Side-chain swaps in a minibinder against a DUF4251 protein

The starting design was a 78-residue minibinder that laid its first helix across the strands of a DUF4251 domain-containing protein from Bacteroidota.

Target sequence: MKTKALTLIFFLQLLFVTTFAQKNAGLGTLLNKNAEFIFPQTPEKISVVLKVKPIFTEDASEEQNAKWITKSGLALYGTLGNNRSINEIWFDIPDDKFLIISGLPYHLTLNQTTVQEALVKFKKNKVKKTMPEMYGALEGGTELEVKIGNRYVTLFFDRKNLLKSASILLGFIDPAAG

Starting binder: MEISSEKIKYLISKVRFYVQREFRDSKDLPKMKIEKDGDRVFIKVEVGDYVINVEGRNDDFILREYDEDGKEIGRARL

Predicted starting complex, target first:
């Protein structure tokens, strides 16, 4: 167990440092074969797949919101409509810990997907890019808004251009427009 | 000219996202009020002593966050 073994141990330690916090979101059957989040969706189905009991809260402008904190450290936040169907879903890392979480919709990876990689991934979509102008939670970061069919996908990146949050809002057609 | 229901839903989603990230550890529940005047929209969110105001029309909406002393501590274009 000589010089080559010590070299391997040192090299493994370097690899370990670079990959330590990587985990999978565990969304399973909440995604279809194209890695799209499945709508219509219910908080019960999400809870079963994630094996996590949700925390329900109420917003004065909305009926209910649901929050799931998974074992990977990923937080899901869903907005419930009148029939308890999820009409908006968010994927976020609470407490700004550096956790690499793969397996999000569209094969996105929190704390690894960059702004440029997202622009390439969604090059065929209409993308709106914004940057915060002043102070606050969004200072120095980048927001990408991507319209994919009837879905509004919003991606938030920190000042190091790393994906920190993603949301999917299910749009609808105005009934008056038919 | 009135703002569409889809645009209002979109604005509420953007405001909710900002509030959720900014106040994720707060025990205070957000209180949101929305007023419309034609194509103009005003959204006010209170989270404890913090205030967030959103206003604008068409595709030009500005979010401003204020602390308990009324000092602007955040801003975003929606």
């Amino acid at each position: 167990m000589k010089t080559k073994a010590l070299t391997l141990i040192f090299f493994l330690q370097l690899l370990f440092v670079t990959t330590f916090a990587q985990k999978n979101a565990g969304l399973g059957t909440l995604l279809n074969k194209n890695a799209e989040f499945i709508f219509p969706q219910t908080p019960e189905k999400i809870s079963v797949v994630l094996k996590v009991k949700p925390i329900f809260t109420e917003d004065a402008s909305e009926e209910q919101n649901a929050k799931w904190i998974t074992k990977s450290g990923l937080a899901l936040y869903g907005t419930l409509g009148n029939n308890r169907s999820i009409n908006e879903i968010w994927f976020d890392i609470p407490d700004d810990k550096f956790l690499i979480i793969s397996g999000l919709p569209y094969h996105l990876t929190l704390n690894q997907t960059t702004v440029q990689e997202a622009l390439v991934k969604f090059k065929k979509n209409k993308v709106k890019k914004t940057m915060p102008e002043m102070y606050g939670a969004l200072e120095g970061g980048t927001e990408l808004e991507v319209k994919i069919g009837n879905r509004y996908v919003t991606l938030f990146f920190d000042r190091k251009n790393l994906l920190k949050s993603a949301s999917i809002l299910l749009g609808f057609i105005d009934p008056a427009a038919g | 000219m009135e703002i569409s229901s889809e645009k209002i839903k979109y604005l509420i989603s953007k405001v909710r996202f900002y509030v959720q990230r900014e106040f994720r550890d707060s025990k205070d529940l957000p209180k949101m009020k929305i007023e419309k005047d034609g194509d103009r929209v005003f959204i006010k969110v209170e989270v404890g002593d913090y205030v967030i105001n959103v206003e604008g029309r068409n595709d030009d909406f500005i979010l401003r966050e204020y602390d308990e002393d009324g000092k602007e501590i955040g801003r975003a274009r929606l």

Every structure and outcome here was computed rather than measured, each effect resting on a prediction model's assessment of the interface.

At the middle of the helix, binder Phe17 rested against target Trp90, Phe156 and Ser165. Toward one end, binder Glu6 and Lys9 met target Tyr152 and Leu169, respectively. Salt bridges joined binder Lys14 to target Glu143, and binder Arg21 and Arg24 to target Asp92. Each round altered the incumbent, the best binder design so far.

1. The first round combined Y10I and R24I. Binder Tyr10 had hydrogen-bonded to target Glu145, while Arg24, in the loop after the helix, had met target Asp92 and Pro94. The pair was strongly favored by the calculation and became the incumbent. Ile10 lay against target Tyr152, and Ile24 against target Ile69 and Pro94, its backbone bonding to Lys67. Binder Ser13 gained a hydrogen bond to target Trp90. Branched hydrocarbon side chains plausibly suited these nonpolar surfaces, though neither swap was tested alone.

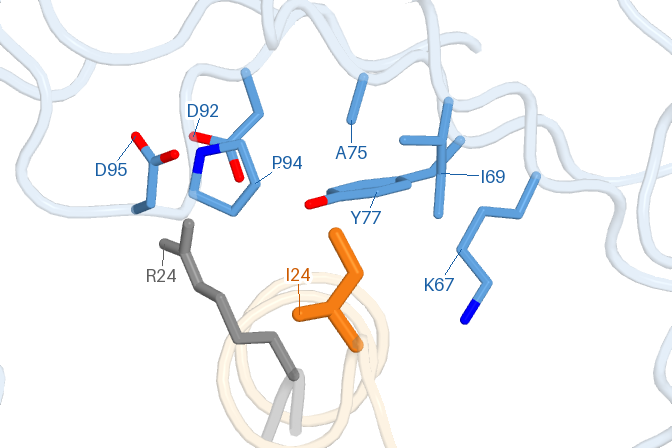
R24I, with the old side chain gray, the new one orange, and target residues including Lys67, Ile69 and Pro94 blue. In every panel, a dashed line is a polar contact in that particular model; the text counts only contacts that most of the models share.

2. Next came E6V and R21K, both in the helix. Glu6 had hydrogen-bonded to target Tyr152, and Arg21 had engaged target Asp92, Pro94 and the Ile93 backbone. The variant was predicted to bind worse and was dropped. Val6 touched Tyr152 without the hydrogen bond, and Lys21 kept the polar links but lost Pro94. Either loss could have mattered.

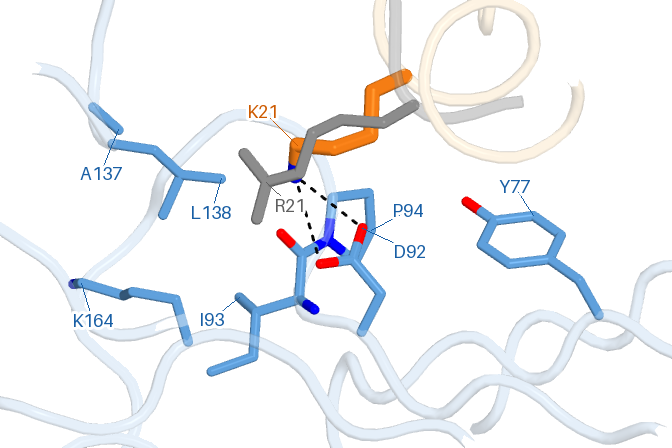
R21K beside target Asp92, Ile93 and Pro94.

3. S13Q was paired with R77K. Helix residue Ser13 had hydrogen-bonded to target Glu88 and Trp90, and Arg77, in the fifth strand, had bonded backbone to backbone with target Pro132. The result was far less likely to bind, by the model, and the incumbent stayed. The binder could not be placed reliably, leaving no contacts to interpret. Glutamine may have been too long for the serine's site.

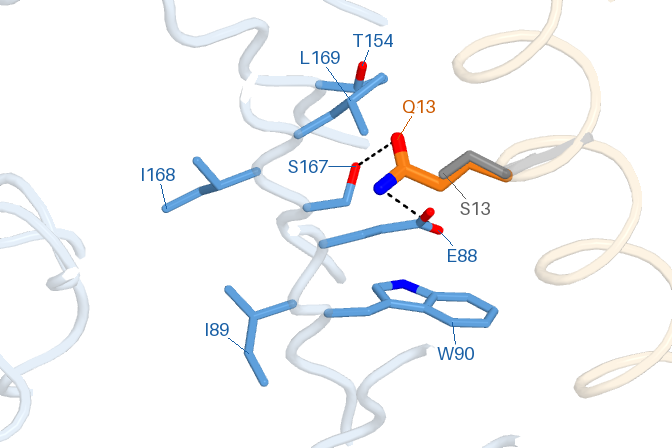
S13Q near target Glu88, Trp90 and Ser167.

4. K14R and D59Y changed the helix and a loop. Binder Lys14 had formed salt bridges with target Glu143 and Glu145, while binder Asp59 had grazed target Lys128. The calculation strongly disfavored the pair. Arg14 kept the bridges and Tyr59 found no lasting partner, while binder Ser13, Phe17 and Arg21 each lost some contact. This suggested that preserving charge was not enough to keep the helix seated, although either swap might have been responsible.

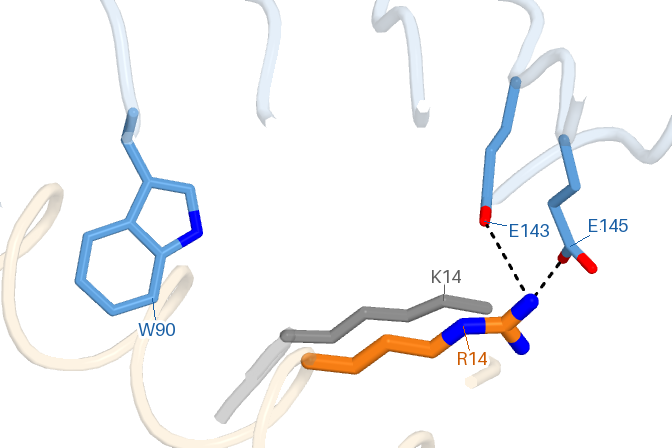
K14R with target Trp90, Glu143 and Glu145.

5. F17I came with L78Y. Phe17 had sat among target Tyr77, Trp90, Asp92, Leu138, Phe156 and Ser165, and the terminal Leu78 had brushed target Met134. This was a much poorer predicted binder. Ile17 reached only Trp90 and Phe156, while Tyr78 met target Pro132 and Glu143. The smaller isoleucine probably underfilled the central site, a loss that new contacts at the tail did not appear to offset.

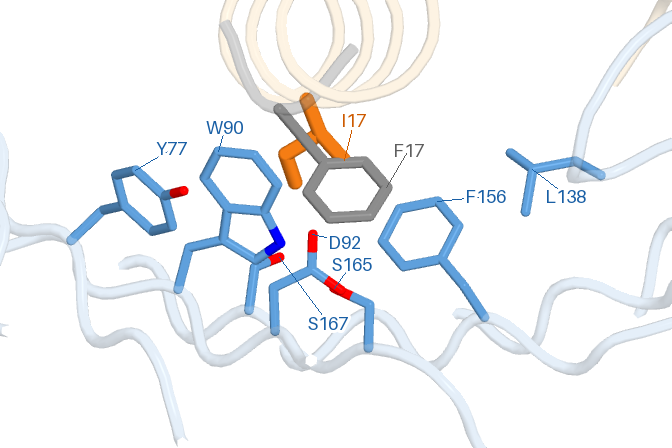
F17I among target Tyr77, Trp90, Leu138 and Phe156.

6. M32Q was tried alone. Met32, in the first strand, had leaned on target Asp59 and paired its backbone with target Ala60. Predicted binding was about unchanged, and the incumbent was retained. Gln32 only skimmed target Ala60 and Ser61, and binder Arg16 lost its hydrogen bond to Ser61. These contacts apparently contributed little.

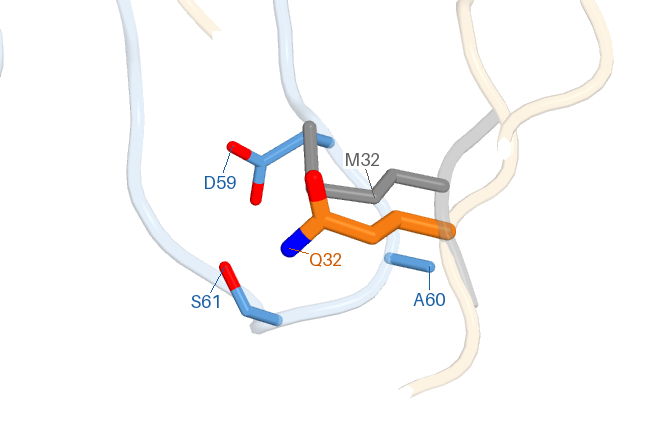
M32Q beside target Asp59, Ala60 and Ser61.

7. K14W replaced the lysine that bridged target Glu143 and Glu145. The design was predicted to bind far worse. Trp14 lay against target Phe156, but the bridges were gone, and binder Arg16 and Arg21 lost polar contacts too. A bulky neutral ring was probably a poor match for this acidic patch.

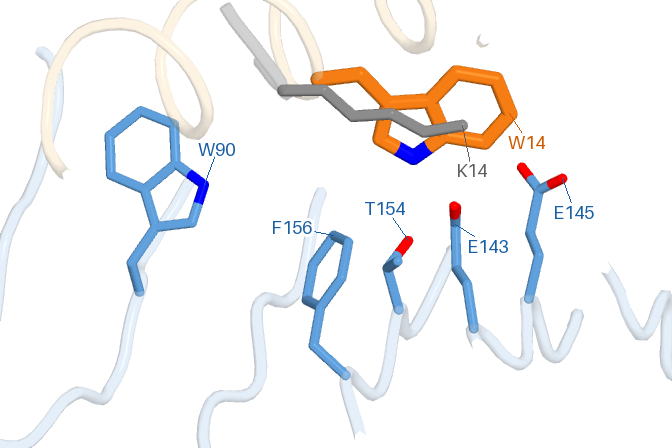
K14W near target Glu143, Glu145 and Phe156.

8. L29P altered a loop residue that had rested on target Thr57. It gave a better predicted binder and was carried forward. Pro29 made only glancing contact with target Glu58, while binder Asp59 gained a salt bridge to target Lys128. The local contacts did not explain the gain, but proline restricts the backbone and may have steadied the loop.

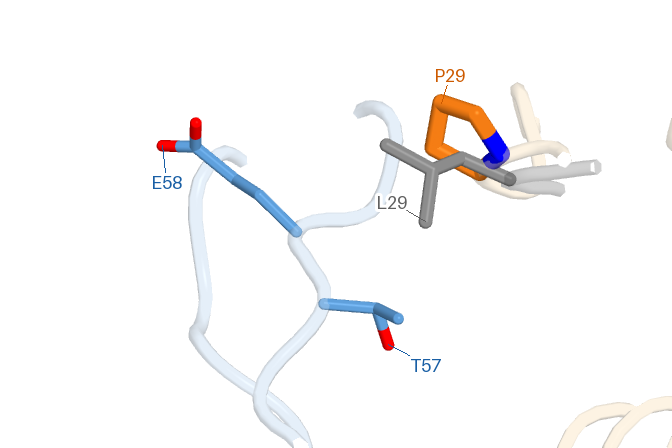
L29P beside target Thr57 and Glu58.

9. K9T and R21Q both changed basic helix residues. Lys9 had touched target Leu169 and bonded to the Leu170 backbone, and Arg21 had held target Asp92, Ile93 and Pro94. The pair was heavily disfavored by the calculation. No dependable binding arrangement emerged. Removing polar anchors from both ends of the helix was a plausible cause, but their shares could not be separated.

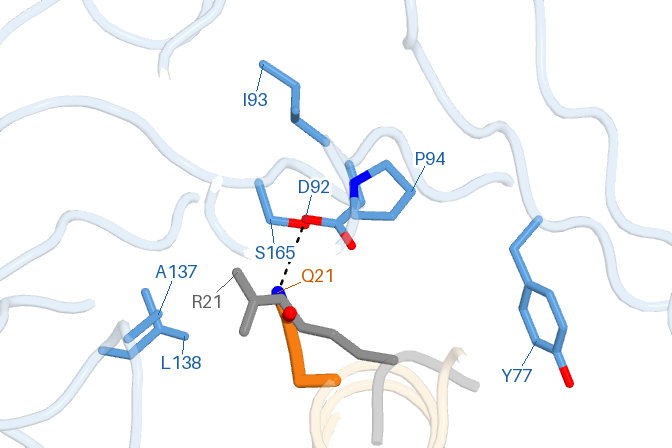
R21Q near target Tyr77, Asp92, Ile93 and Pro94.

10. K14R returned, now with R21L. Lys14 had paired with target Glu143 and Glu145, and Arg21 with target Asp92. By the model, this variant was less likely to bind. The binder shifted, with Arg14 keeping only the Glu145 bridge and approaching the like-charged target Lys128, and Leu21 settling against target Leu138 and Phe156. The new nonpolar contacts seemingly did not repay the disrupted charge pairing.

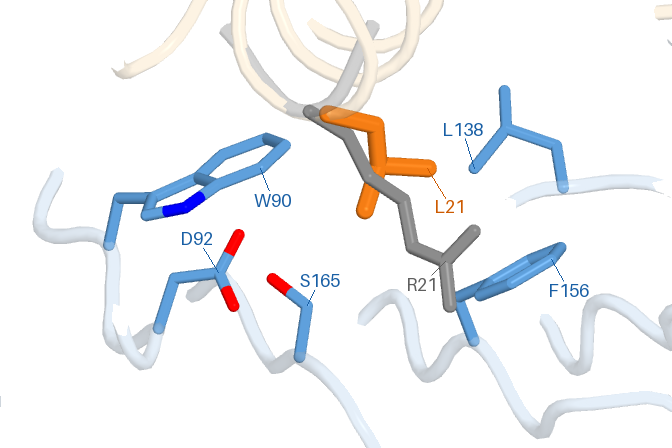
R21L, with the old binder laid onto the new pose, near target Asp92, Leu138 and Phe156.

11. E6G removed the side chain that lay against target Tyr152 and hydrogen-bonded to it. Predicted binding was far worse. Gly6 had no stable contact, and farther along, binder Phe17 lost target Tyr77 while Arg21 lost target Ile93 and Pro94. The missing hydrogen bond, also absent with valine, may have mattered, compounded by glycine's tendency to loosen helices.

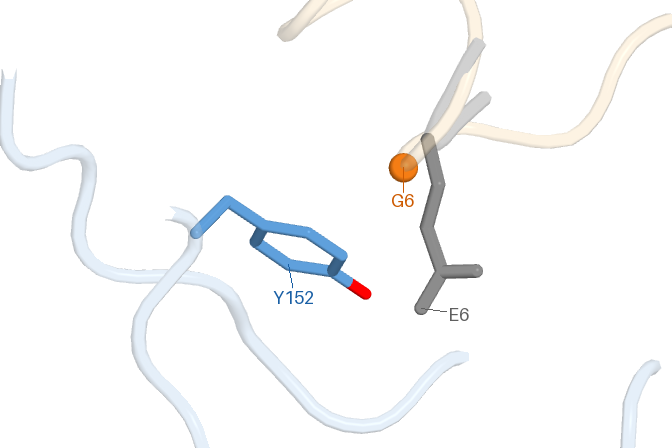
E6G beside target Tyr152.

12. I24Y was combined with G74L. Ile24 had contacted target Lys67, Ile69 and Pro94, and Gly74, in the fifth strand, had scarcely reached target Tyr135. The calculation disfavored the combination. Leu74 now rested on Tyr135, and Tyr24 kept the nonpolar contacts but lost the backbone bond to Lys67. Binder Arg21 traded target Ile93 and Pro94 for a bridge to Asp96, perhaps displaced by the larger ring nearby.

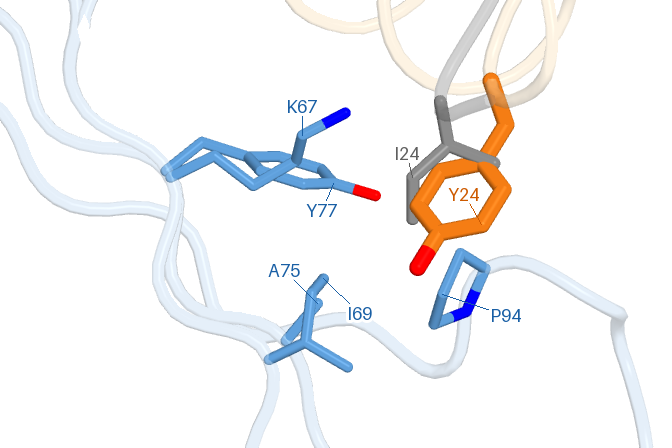
I24Y among target Lys67, Ile69 and Pro94.

13. F23I changed a loop residue in light contact with target Lys67. It produced a far poorer predicted binder. Ile23 made no persistent contact, and binder Ser13, Phe17 and Arg21 lost links to target Trp90, Tyr77 and Ile93, respectively. Direct contact hardly explained so large an effect; the phenylalanine may have supported the binder's own shape.

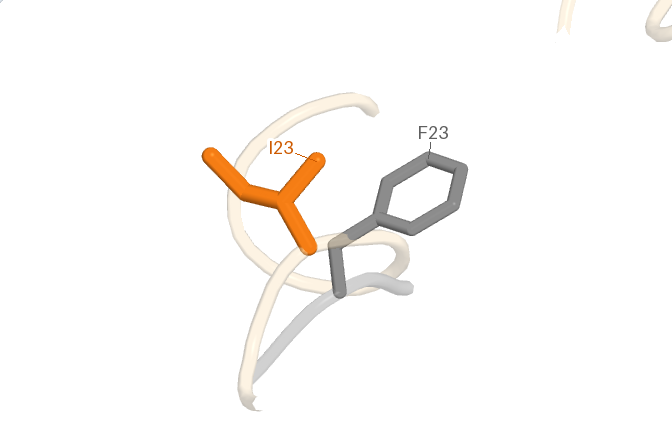
F23I, with no target residue close enough to be drawn.

14. M32H and A76G altered the binder's strands. Met32 by now had no steady partner, while Ala76 lay against target Met134. The variant was predicted to bind worse. His32 met target Asp59, but Gly76 only brushed target Glu133 and Met134, and binder Arg77 lost its bridge to Glu133. Since position 32 had tolerated glutamine, a glycine-loosened strand was the likelier, though unproven, cause.

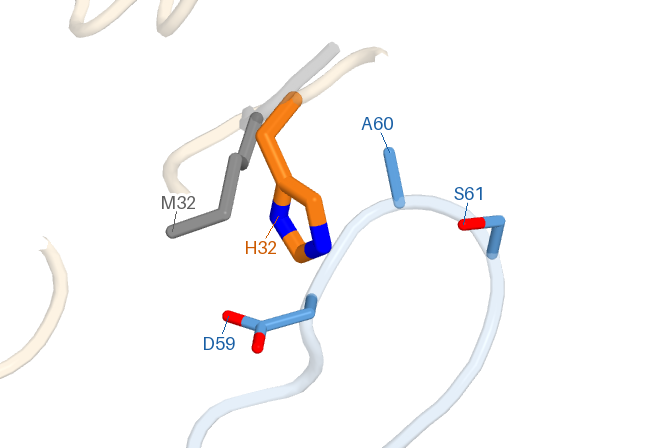
M32H beside target Asp59, Ala60 and Ser61.

15. F17Y and A76W enlarged the central ring beside target Trp90 and the alanine against target Met134. The model rated this design less likely to bind. Tyr17 added hydrogen bonds to target Asp92 and Ser165 but lost Leu138, and Trp76 touched target Met134 and Phe156. The contacts gave no clear explanation, although burying a hydroxyl or accommodating tryptophan may have carried a cost.

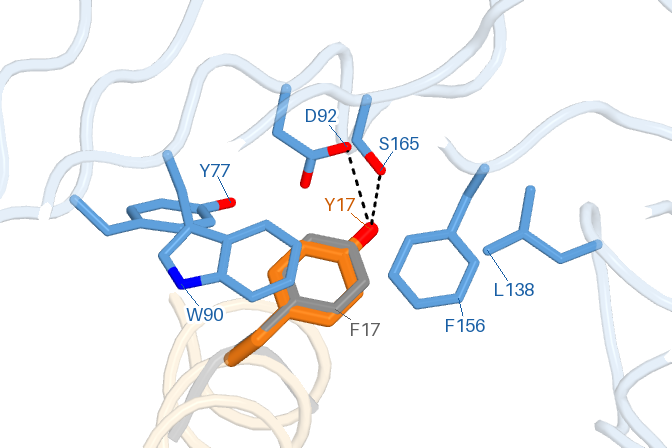
F17Y among target Trp90, Asp92, Leu138 and Ser165.

16. P30I was paired with G74V. Pro30, in the first strand, had lightly touched target Thr57 and Asp59, as Gly74 had target Tyr135. The pair was favored by the calculation and became the incumbent. Ile30 lay against Thr57 and bonded backbone to backbone with target Glu58 and Ala60, while Val74 rested on Tyr135. Replacing proline frees a backbone NH, which probably helped strand pairing, though the valine may also have contributed.

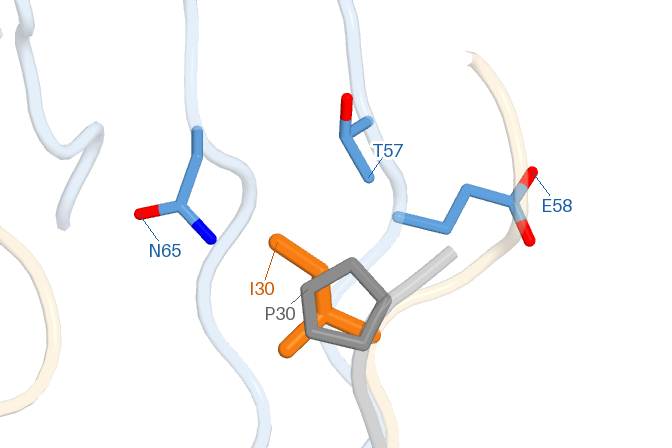
P30I near target Thr57, Glu58 and Asn65.

The best design overall carried Y10I, R24I, L29P, P30I and G74V. It was predicted to bind far better than the start, with a confidently modelled interface.

Final binder: MEISSEKIKILISKVRFYVQREFIDSKDPIKMKIEKDGDRVFIKVEVGDYVINVEGRNDDFILREYDEDGKEIVRARL

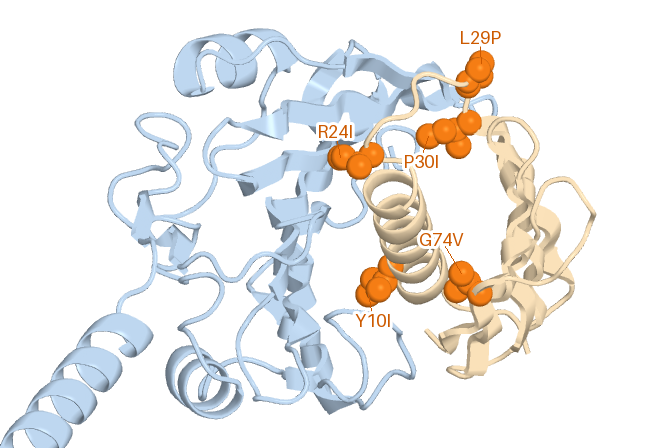
The whole final complex, with the target pale blue, the binder pale orange, and side chains that differ from the start as orange spheres.

Against this target, the predictions favored a helix with an aromatic center and polar anchors around it. Binder Phe17 filled the site lined by target Tyr77, Trp90 and Phe156. The preferred anchors were binder Glu6 at target Tyr152, Lys9 at the target Leu170 backbone, a small Ser13 at target Glu88 and Trp90, Lys14 at target Glu143 and Glu145, and Arg21 at target Asp92. Around this core, the calculation favored branched nonpolar residues at binder positions 10, 24, 30 and 74, facing target Tyr152, Ile69, Thr57 and Tyr135, respectively, along with proline at 29 and a backbone free to pair at 30.

Single swaps argued against glycine at binder position 6, tryptophan at 14 and isoleucine in place of Phe23. Paired swaps argued, less conclusively, against replacing binder Ser13, Phe17, Arg21 or Ala76, or using arginine at 14. Extra contacts at the edges did not improve predicted binding when the helix lost its own.